# Fitting a nanobody to the charged face of a phosphohexomutase domain

A β-sheet covered in lysine and arginine is an awkward surface to bind. The charged tips of those side chains are comfortable in water and need polar partners if they are buried, while their long stems prefer nonpolar company. The target here, an alpha-D-phosphohexomutase C-terminal domain-containing protein from Prevotellaceae, presented such a surface, with acidic, aromatic and aliphatic residues mixed in.

The target sequence, possibly a single domain of the protein: MALFLTGLAKKKCKVSELRATFPNYTIAKNRIDLTPDTDIDAILHNIKDIYANDSNATVNDIDGVKIDFPDSWVHLRKSNTEPIIRVYSEAATIEQADALAKKITDIVN

The starting nanobody (VHH): QVQLQESGGGLVQAGGSLRLSCAVSGITFSNADMYWYRQAPGKQRELVAIIFSDDFTMYADSAKGRFTISRDNTKNTVYLQMDNLKPEDTAVYYCNAEYKNEEYWGQGTQVTVSS

Folding the sequences together gives this model.
Amino acid sequence: MALFLTGLAKKKCKVSELRATFPNYTIAKNRIDLTPDTDIDAILHNIKDIYANDSNATVNDIDGVKIDFPDSWVHLRKSNTEPIIRVYSEAATIEQADALAKKITDIVN
Amino acid sequence: QVQLQESGGGLVQAGGSLRLSCAVSGITFSNADMYWYRQAPGKQRELVAIIFSDDFTMYADSAKGRFTISRDNTKNTVYLQMDNLKPEDTAVYYCNAEYKNEEYWGQGTQVTVSS
Repeated sequence: MALFLTGLAKKKCKVSELRATFPNYTIAKNRIDLTPDTDIDAILHNIKDIYANDSNATVNDIDGVKIDFPDSWVHLRKSNTEPIIRVYSEAATIEQADALAKKITDIVN
Repeated sequence: QVQLQESGGGLVQAGGSLRLSCAVSGITFSNADMYWYRQAPGKQRELVAIIFSDDFTMYADSAKGRFTISRDNTKNTVYLQMDNLKPEDTAVYYCNAEYKNEEYWGQGTQVTVSS
């Protein structure tokens, strides 16, 4: 039988008691608050560079920075009016989408 | 005062289409980011689609290819065109505006998709 794994982060089908947890894909909305003098473009470029070296990620910077993983994605857009980066993500669960956003937020902070 | 008024909900058979509208007043609509959420009975409210003030759009995977968000800044209105509707799309649909770091919500409109 298929192996349900707690390592959902790598999306390898692993043994867990609840691999049958059905995906409930929805977009998580988060933000990174910054100081007004922060160079947001530099932050976005740094995030792009980090994930450009990740073999499990595909990075697109046509509009902000979008990072696609096999079963999830995160998209960062700067605000035109506030010193914030808006972070949108989608994964198998809302909790996983928020965790992905937190991983990105931790890089900036 | 900021007001968001949804319309266009109703009962539709599976495979059918509906177009939701949300008329907005009390903010500079062209500078607002507009969102559609939905909430089915017993479920958490979920984000379905976004259209930003610069017309960039994002969709939840459940909506991609079936739903289209659009805006008309001359009418201060955001739309959600929903095609090929399924019973699982049954929910109350909420319009949301984000303007100057504040969020504003409509009252919601019921969409019911019968099999």

Every verdict on binding below came from a prediction, and the structures too were computed rather than measured. Residues are numbered sequentially along each chain, not by an antibody scheme. At each step a script applied a pair of mutations to the working design, the best nanobody so far, and the variant was compared with it. Mutations were always in the binder.

## CDR2 against the target's sheet

Step 1 combined I50→F and F52→V in CDR2, the nanobody's second binding loop. Both original residues rested on the target's Y88, and F52 also lay against its R77. Computed binding fell sharply, and the variant could not be placed reliably on the target. Moving the aromatic bulk from one position to the other may have spoiled the fit around Y88.

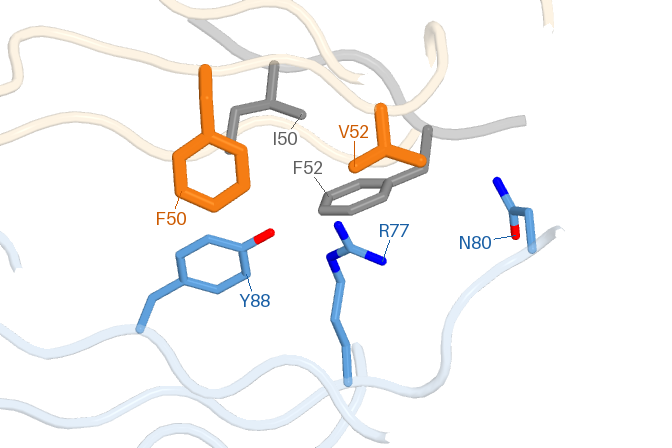
I50→F and F52→V are shown near target R77, N80 and Y88, with old side chains in gray, new ones in orange and target residues in blue. Dashes in these pictures mark polar contacts in a single prediction; only those that persist from model to model count as bonds in the text.

Step 2, again from the starting design, made M58→A and Y59→R. M58 had stretched across the target's H75, R77 and Y88, whereas Y59 only grazed I27, W73 and E90. The pair was predicted to destabilize the complex severely, leaving no dependable binding geometry. Alanine cannot reach as far as methionine, which is one plausible cause; an added positive charge near a basic surface is another.

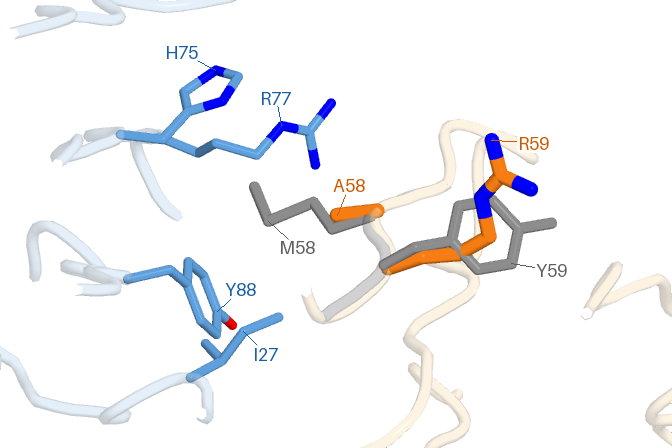
M58→A and Y59→R are overlaid on the earlier pose, beside target I27, H75, R77 and Y88.

In step 3, D54→W came with M58→T. Binder D54 had formed a salt bridge with target R77 while sitting near the like-charged D63, and M58 covered the adjoining patch of sheet. A large loss of affinity was expected. No convincing complex emerged, perhaps because R77 had been deprived of both a countercharge and a packing partner.

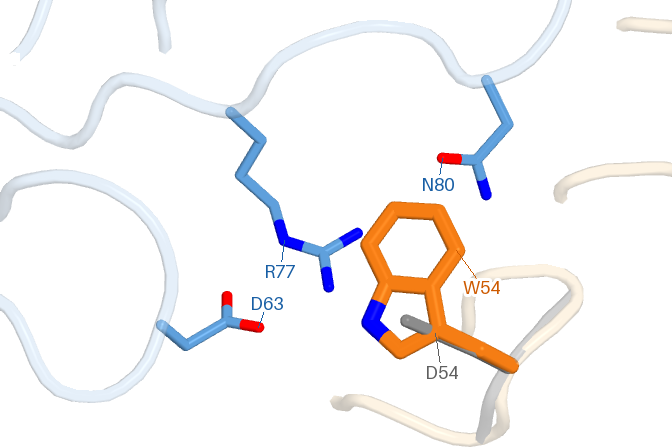
D54→W is laid onto the earlier pose, with target D63, R77 and N80.

## CDR3, CDR1 and the patch around target K29

Step 4 changed CDR3 through N101→I and E103→W. N101 had hydrogen-bonded to the target's R31 and touched its E82, while E103 paired with the charge of target K29. Computed binding dropped steeply, and the nanobody's position became uncertain. Neither new side chain could make those polar bonds, though the blame could not be divided between them.

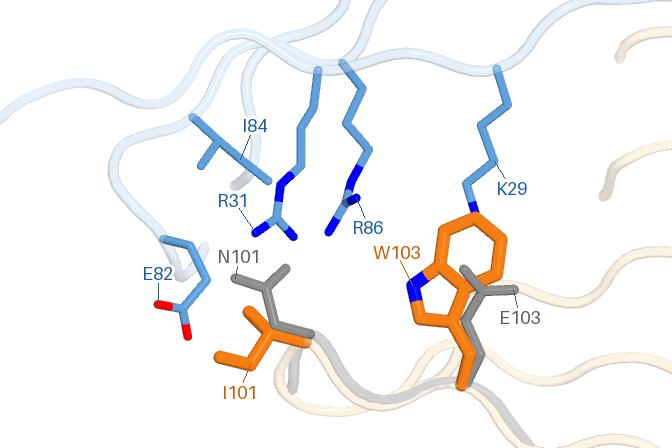
N101→I and E103→W are superimposed on the earlier pose, among target K29, R31, E82, I84 and R86.

Step 5 exchanged aromatics: Y35→W and Y59→F. Y35, in CDR1, had leaned on target K29 and hydrogen-bonded to both K29 and Y88; Y59 was peripheral. These mutations were expected to reduce affinity. W35 pressed against target I27, K29 and Y88 without the hydrogen bonds, and F59 made no lasting contact. The whole nanobody shifted, so that its I50 left target Y88 while its D33 and E98 bonded to that tyrosine. The larger ring may not have fitted the original arrangement.

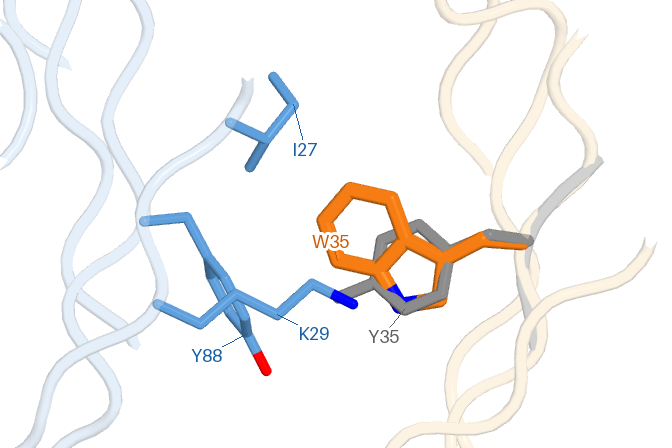
Y35→W is shown with target I27, K29 and Y88, the old binder laid onto the new pose.

Y35→M and F56→V made up step 6. Along with the tyrosine beside target K29, this replaced a CDR2 ring that lay over target D63, H75 and R77. The complex was predicted to be far less stable, with no trustworthy structure to inspect. Losing broad ring surfaces in separate loops probably removed too much support.

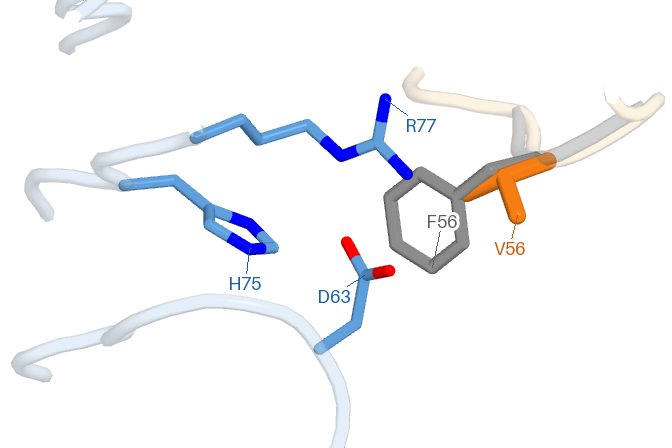
F56→V is placed on the earlier pose, next to target D63, H75 and R77.

Step 7 paired Y35→H with N101→Y, altering the hydrogen-bond partner of target K29 and Y88 and that of target R31. Computed binding went up, and both mutations entered the working design. H35 still touched K29 and bonded to Y88. Y101 bonded to R31 through its backbone and lay along target R31, E82 and I84. Binder Y37 gained a hydrogen bond to K29 and binder K100 reached E82, although binder L47 lost a backbone bond to target T26. Wider packing at 101 was a plausible benefit, but the smaller ring at 35 may also have helped.

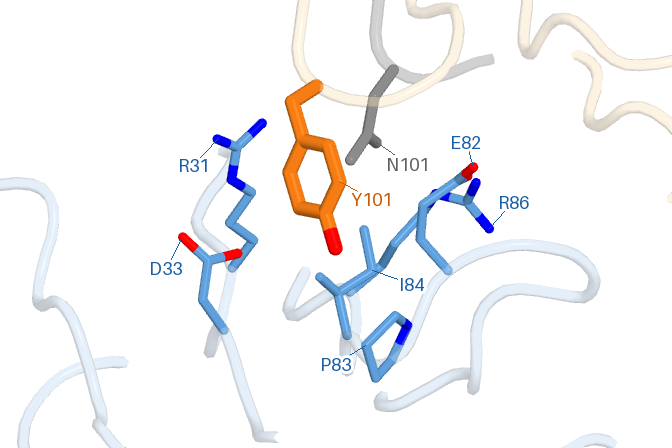
N101→Y is shown among target R31, D33, E82, P83, I84 and R86.

## The surfaces around target R77 and R31

Step 8 introduced S53→N and F56→K into the new working design. S53 had only brushed target N80, while F56 covered D63, H75 and R77. Predicted affinity declined. N53 gained a hydrogen bond to N80, but K56 kept only the D63 contact, and the bonds from binder H35 to target Y88 and from binder Y37 to target K29 disappeared. A flexible cation was probably a poor substitute for a flat ring beside arginine.

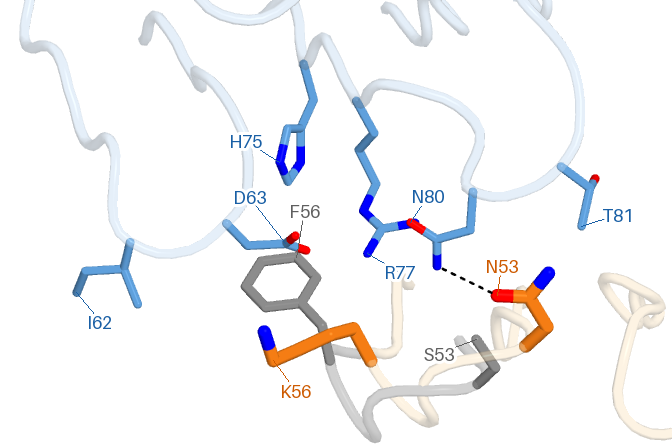
S53→N and F56→K appear with target D63, H75, R77 and N80.

Step 9 made two chemically modest mutations, D54→N and Y101→F. D54 had supplied the salt bridge to target R77, and Y101 lay on R31, E82 and I84. Computed binding nevertheless plunged, and no reliable arrangement was found. The missing charge was a natural suspect, though the missing hydroxyl could not be cleared.

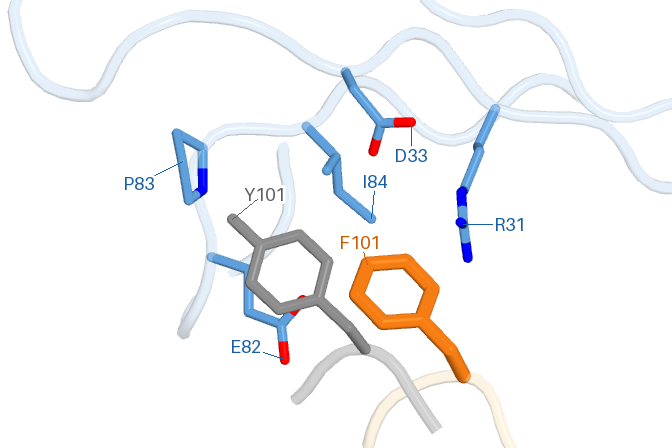
Y101→F is shown beside target R31, D33, E82, P83 and I84.

In step 10, S53→Y enlarged the residue skimming target N80, and M58→S shortened the one spanning H75, R77 and Y88. This was predicted to destabilize the complex. Y53 settled against N80, but S58 scarcely reached target W73, and binder F56 came away from R77. Extra contact with the target's loop apparently did not repay the packing lost on its sheet.

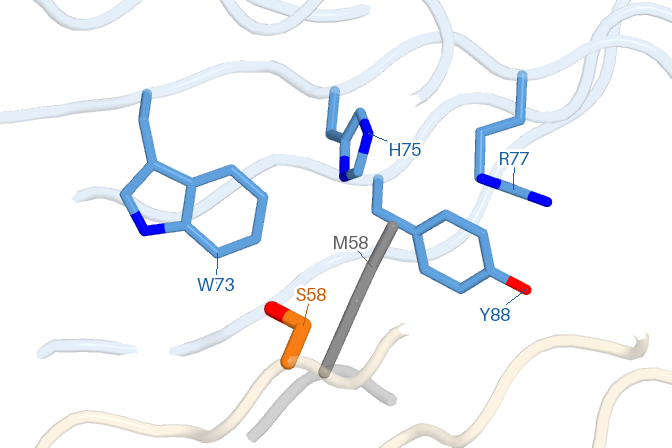
M58→S is shown facing target W73, H75, R77 and Y88.

Step 11 applied F56→S and Y101→N, replacing the rings that lay against target R77 and R31, respectively. Affinity was expected to fall a long way. S56 hydrogen-bonded to R77 and N101 to R31, yet these positions no longer covered target H75 or I84. Hydrogen bonds on an exposed surface compete with water, so they may have been worth less than the packing they replaced.

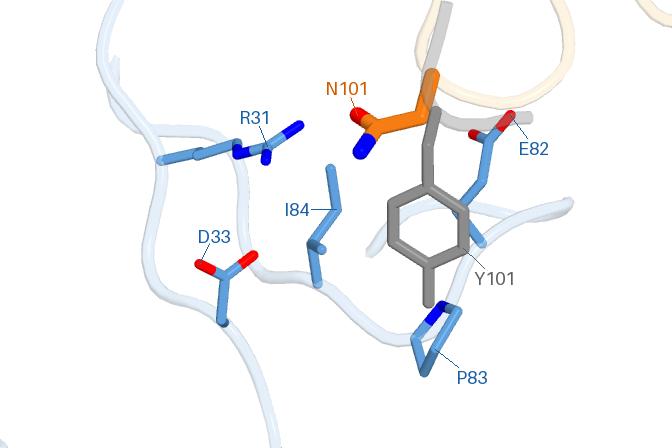
Y101→N appears near target R31, E82 and I84.

Step 12 replaced the same rings over R77 and R31, this time with F56→N and Y101→W. The computed result was much weaker binding. W101 preserved the packing on target R31, E82 and I84, though not the backbone hydrogen bond, while N56 touched only D63. With position 101 still covering its patch, the lost ring at 56 looked the likelier cause, although tryptophan's bulk could have contributed.

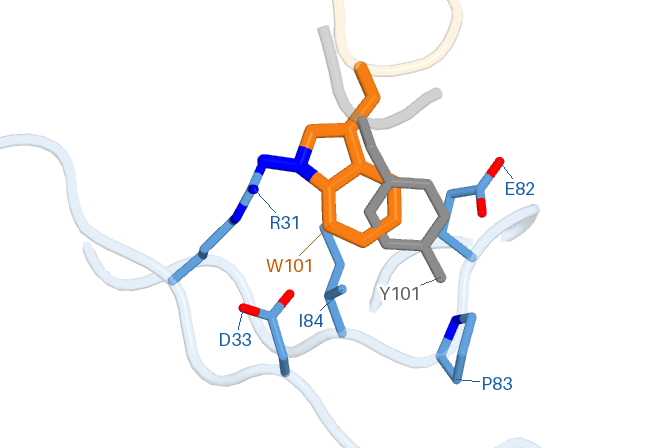
Y101→W is drawn with target R31, D33, E82, P83 and I84.

## Target Y88 and its charged neighbors

Step 13 brought F52→W together with E98→Q. F52 had sat against target R77 and Y88, and E98, in CDR3, formed a salt bridge with K29. The prediction was a strongly destabilized complex, with no clear placement for the nanobody. Glutamine keeps glutamate's shape but cannot balance a lysine's charge, and tryptophan may have crowded Y88.

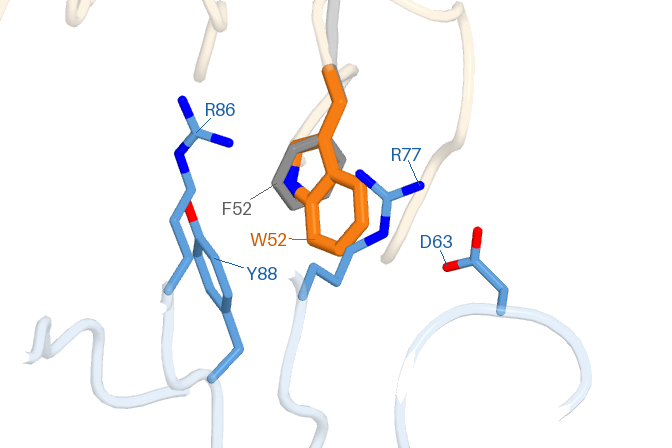
F52→W is overlaid on the earlier pose, with target D63, R77, R86 and Y88.

Step 14 consisted of H35→S and Y101→I. H35 had engaged target K29 and Y88, and Y101 covered R31, E82 and I84. Computed binding went down. S35 had no consistent partner, I101 made only glancing contact with its patch, and binder Y37 lost its bond to K29. Both replacements seemed to lack the necessary reach.

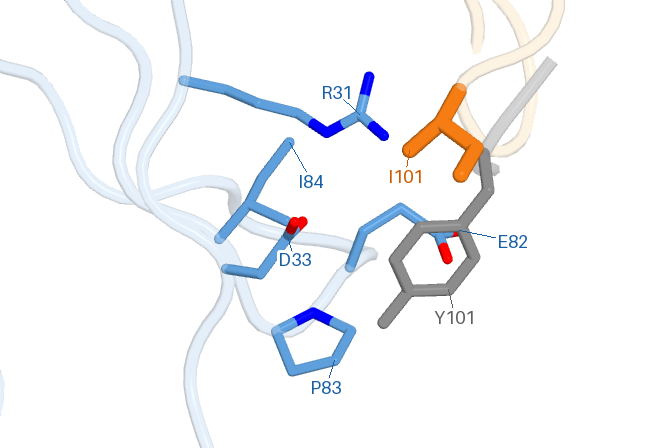
Y101→I is shown opposite target R31, E82 and I84.

Step 15 used F52→E and Y101→D to put acids where rings had rested on target R77 and R31. The pair was expected to lower affinity. Each acid did form a salt bridge with its arginine, and E52 also hydrogen-bonded to target Y88. However, D101 sat near the negative target E82 and left I84 uncovered. Repulsion and the cost of stripping water from the new charges may have outweighed the attraction.

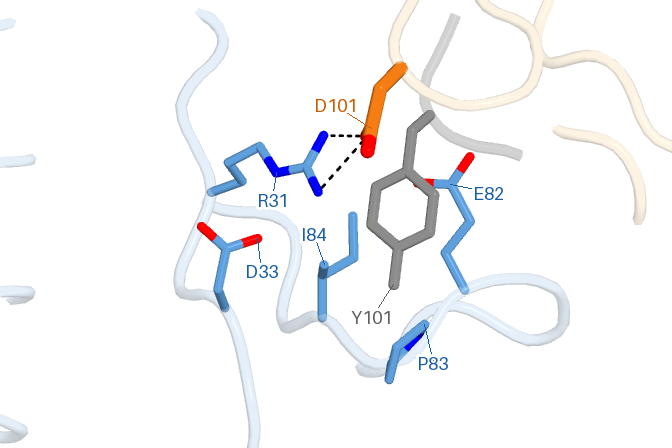
Y101→D appears among target R31, D33, E82, P83 and I84.

Step 16 made the conservative swaps F56→Y and M58→L, at residues that together covered target D63, H75, R77 and Y88. Predicted affinity suffered badly, and the modelled complex was too uncertain for its contacts to explain why. This patch may have had little room for an added hydroxyl or a branched chain.

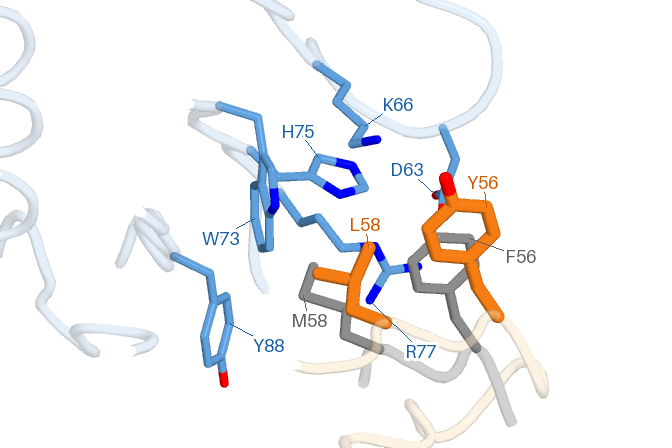
F56→Y and M58→L are laid onto the earlier pose, near target D63, W73, H75, R77 and Y88.

In step 17, Y59→N changed a residue that just skimmed target I27, and E98→W changed the salt-bridge partner of K29. Computed binding was essentially unchanged, so the working design was kept. N59 made no persistent contact, while W98 spread across target K29, N30, R86 and Y88. The nanobody moved, gaining a salt bridge from its own D33 to target R77 but losing the contacts of F56 with R77 and M58 with Y88. Gains and losses apparently cancelled.

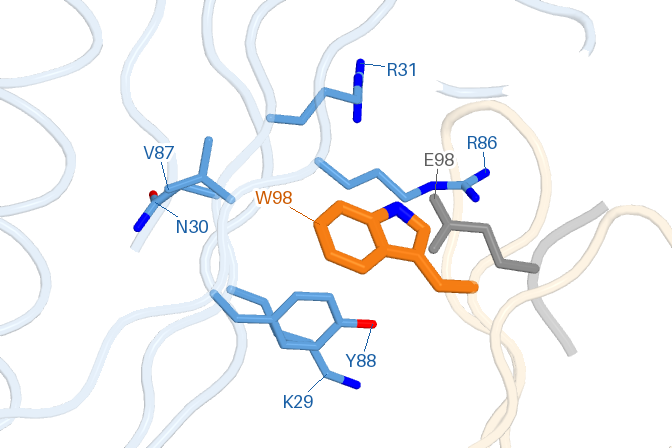
E98→W is shown with target K29, N30, R31, R86 and Y88.

Step 18 joined D54→N, at the salt bridge to target R77, with Y101→N, at the ring on R31, E82 and I84. A large drop in affinity was predicted. The asparagines hydrogen-bonded to R77 and R31, but position 101 lost I84 and binder F56 slipped off R77. As in step 9, a neutral amide may have been an inadequate stand-in for aspartate, although neither step changed position 54 alone.

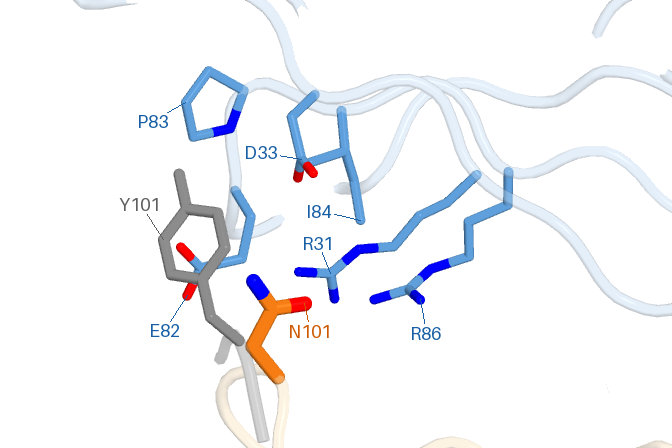
Y101→N is drawn beside target R31, E82, I84 and R86.

Step 19 combined F52→N and Y101→L. The phenylalanine had touched target R77 and Y88, and the tyrosine R31, E82 and I84. These mutations were expected to enhance affinity greatly, and both were carried into the working design. N52 hydrogen-bonded to Y88, and L101 retained the tyrosine's packing partners. Binder F56 now reached Y88, M58 extended to target I27 and W73, and D54 was no longer close to D63. The bonds from binder H35 to Y88 and Y37 to K29 were lost. A smaller residue at 52 may have let CDR2 settle more snugly, but its contribution could not be separated from leucine's.

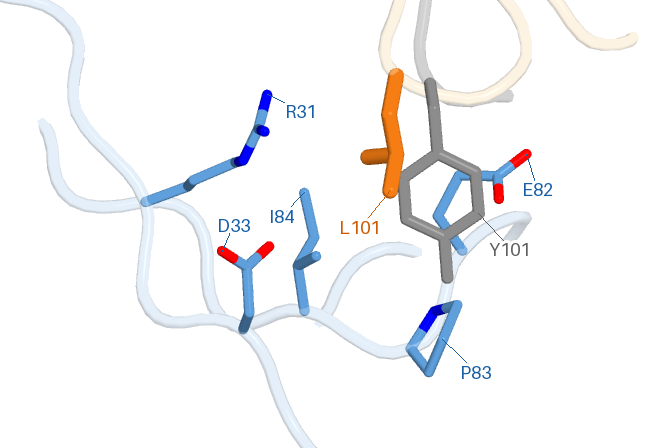
Y101→L is shown against target R31, D33, E82, P83 and I84.

## The interface as a whole

The design from step 19 was the best overall, with a confidently modelled interface and far stronger computed binding than the start. It carried Y35→H, F52→N and N101→L, the last reached by way of tyrosine.

The final sequence: QVQLQESGGGLVQAGGSLRLSCAVSGITFSNADMHWYRQAPGKQRELVAIINSDDFTMYADSAKGRFTISRDNTKNTVYLQMDNLKPEDTAVYYCNAEYKLEEYWGQGTQVTVSS

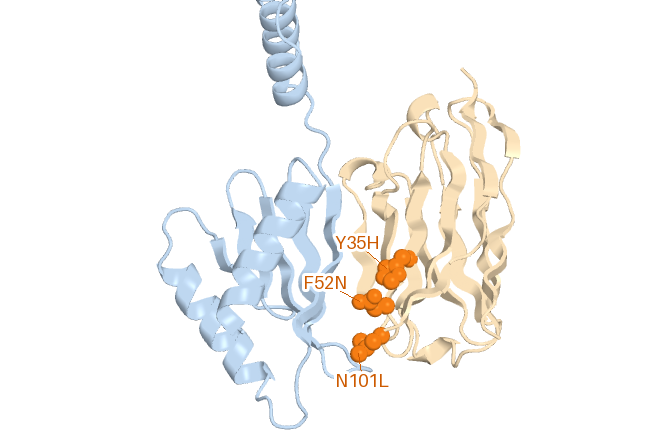
The final complex is shown with the target in pale blue, the binder in pale orange and the side chains that differ from the start as orange spheres.

The predictions favored a nonpolar center in CDR2, with I50, F56 and M58 together covering the target's I27, W73, H75, R77 and Y88. Phenylalanine at 56 and flexible methionine at 58 looked especially worth keeping. Every variant that replaced either had lower computed binding, even with similar side chains, though mutations always came in pairs.

Around that center, the favored design placed acids against the target's bases: D54 against R77, and E98 against K29, R31 and R86. Every variant lacking D54 was predicted to bind far more weakly, whereas tryptophan at 98 was tolerated in a shifted complex. The preferred combination also had histidine at 35 against K29, a compact neutral hydrogen-bonding residue at 52 for Y88, and leucine at 101 across R31, E82 and I84. Hydrophobicity at 101 was no guarantee, since variants with isoleucine, phenylalanine or tryptophan there all lost ground.

The predictions argued against trading the central packing for short or polar side chains, against enlarging the rings at 35 or 52, and against adding an acid at 101, where the inviting R31 had E82 as a neighbor. On this surface, a new hydrogen bond or salt bridge was not enough to raise computed binding when nearby packing was given up for it.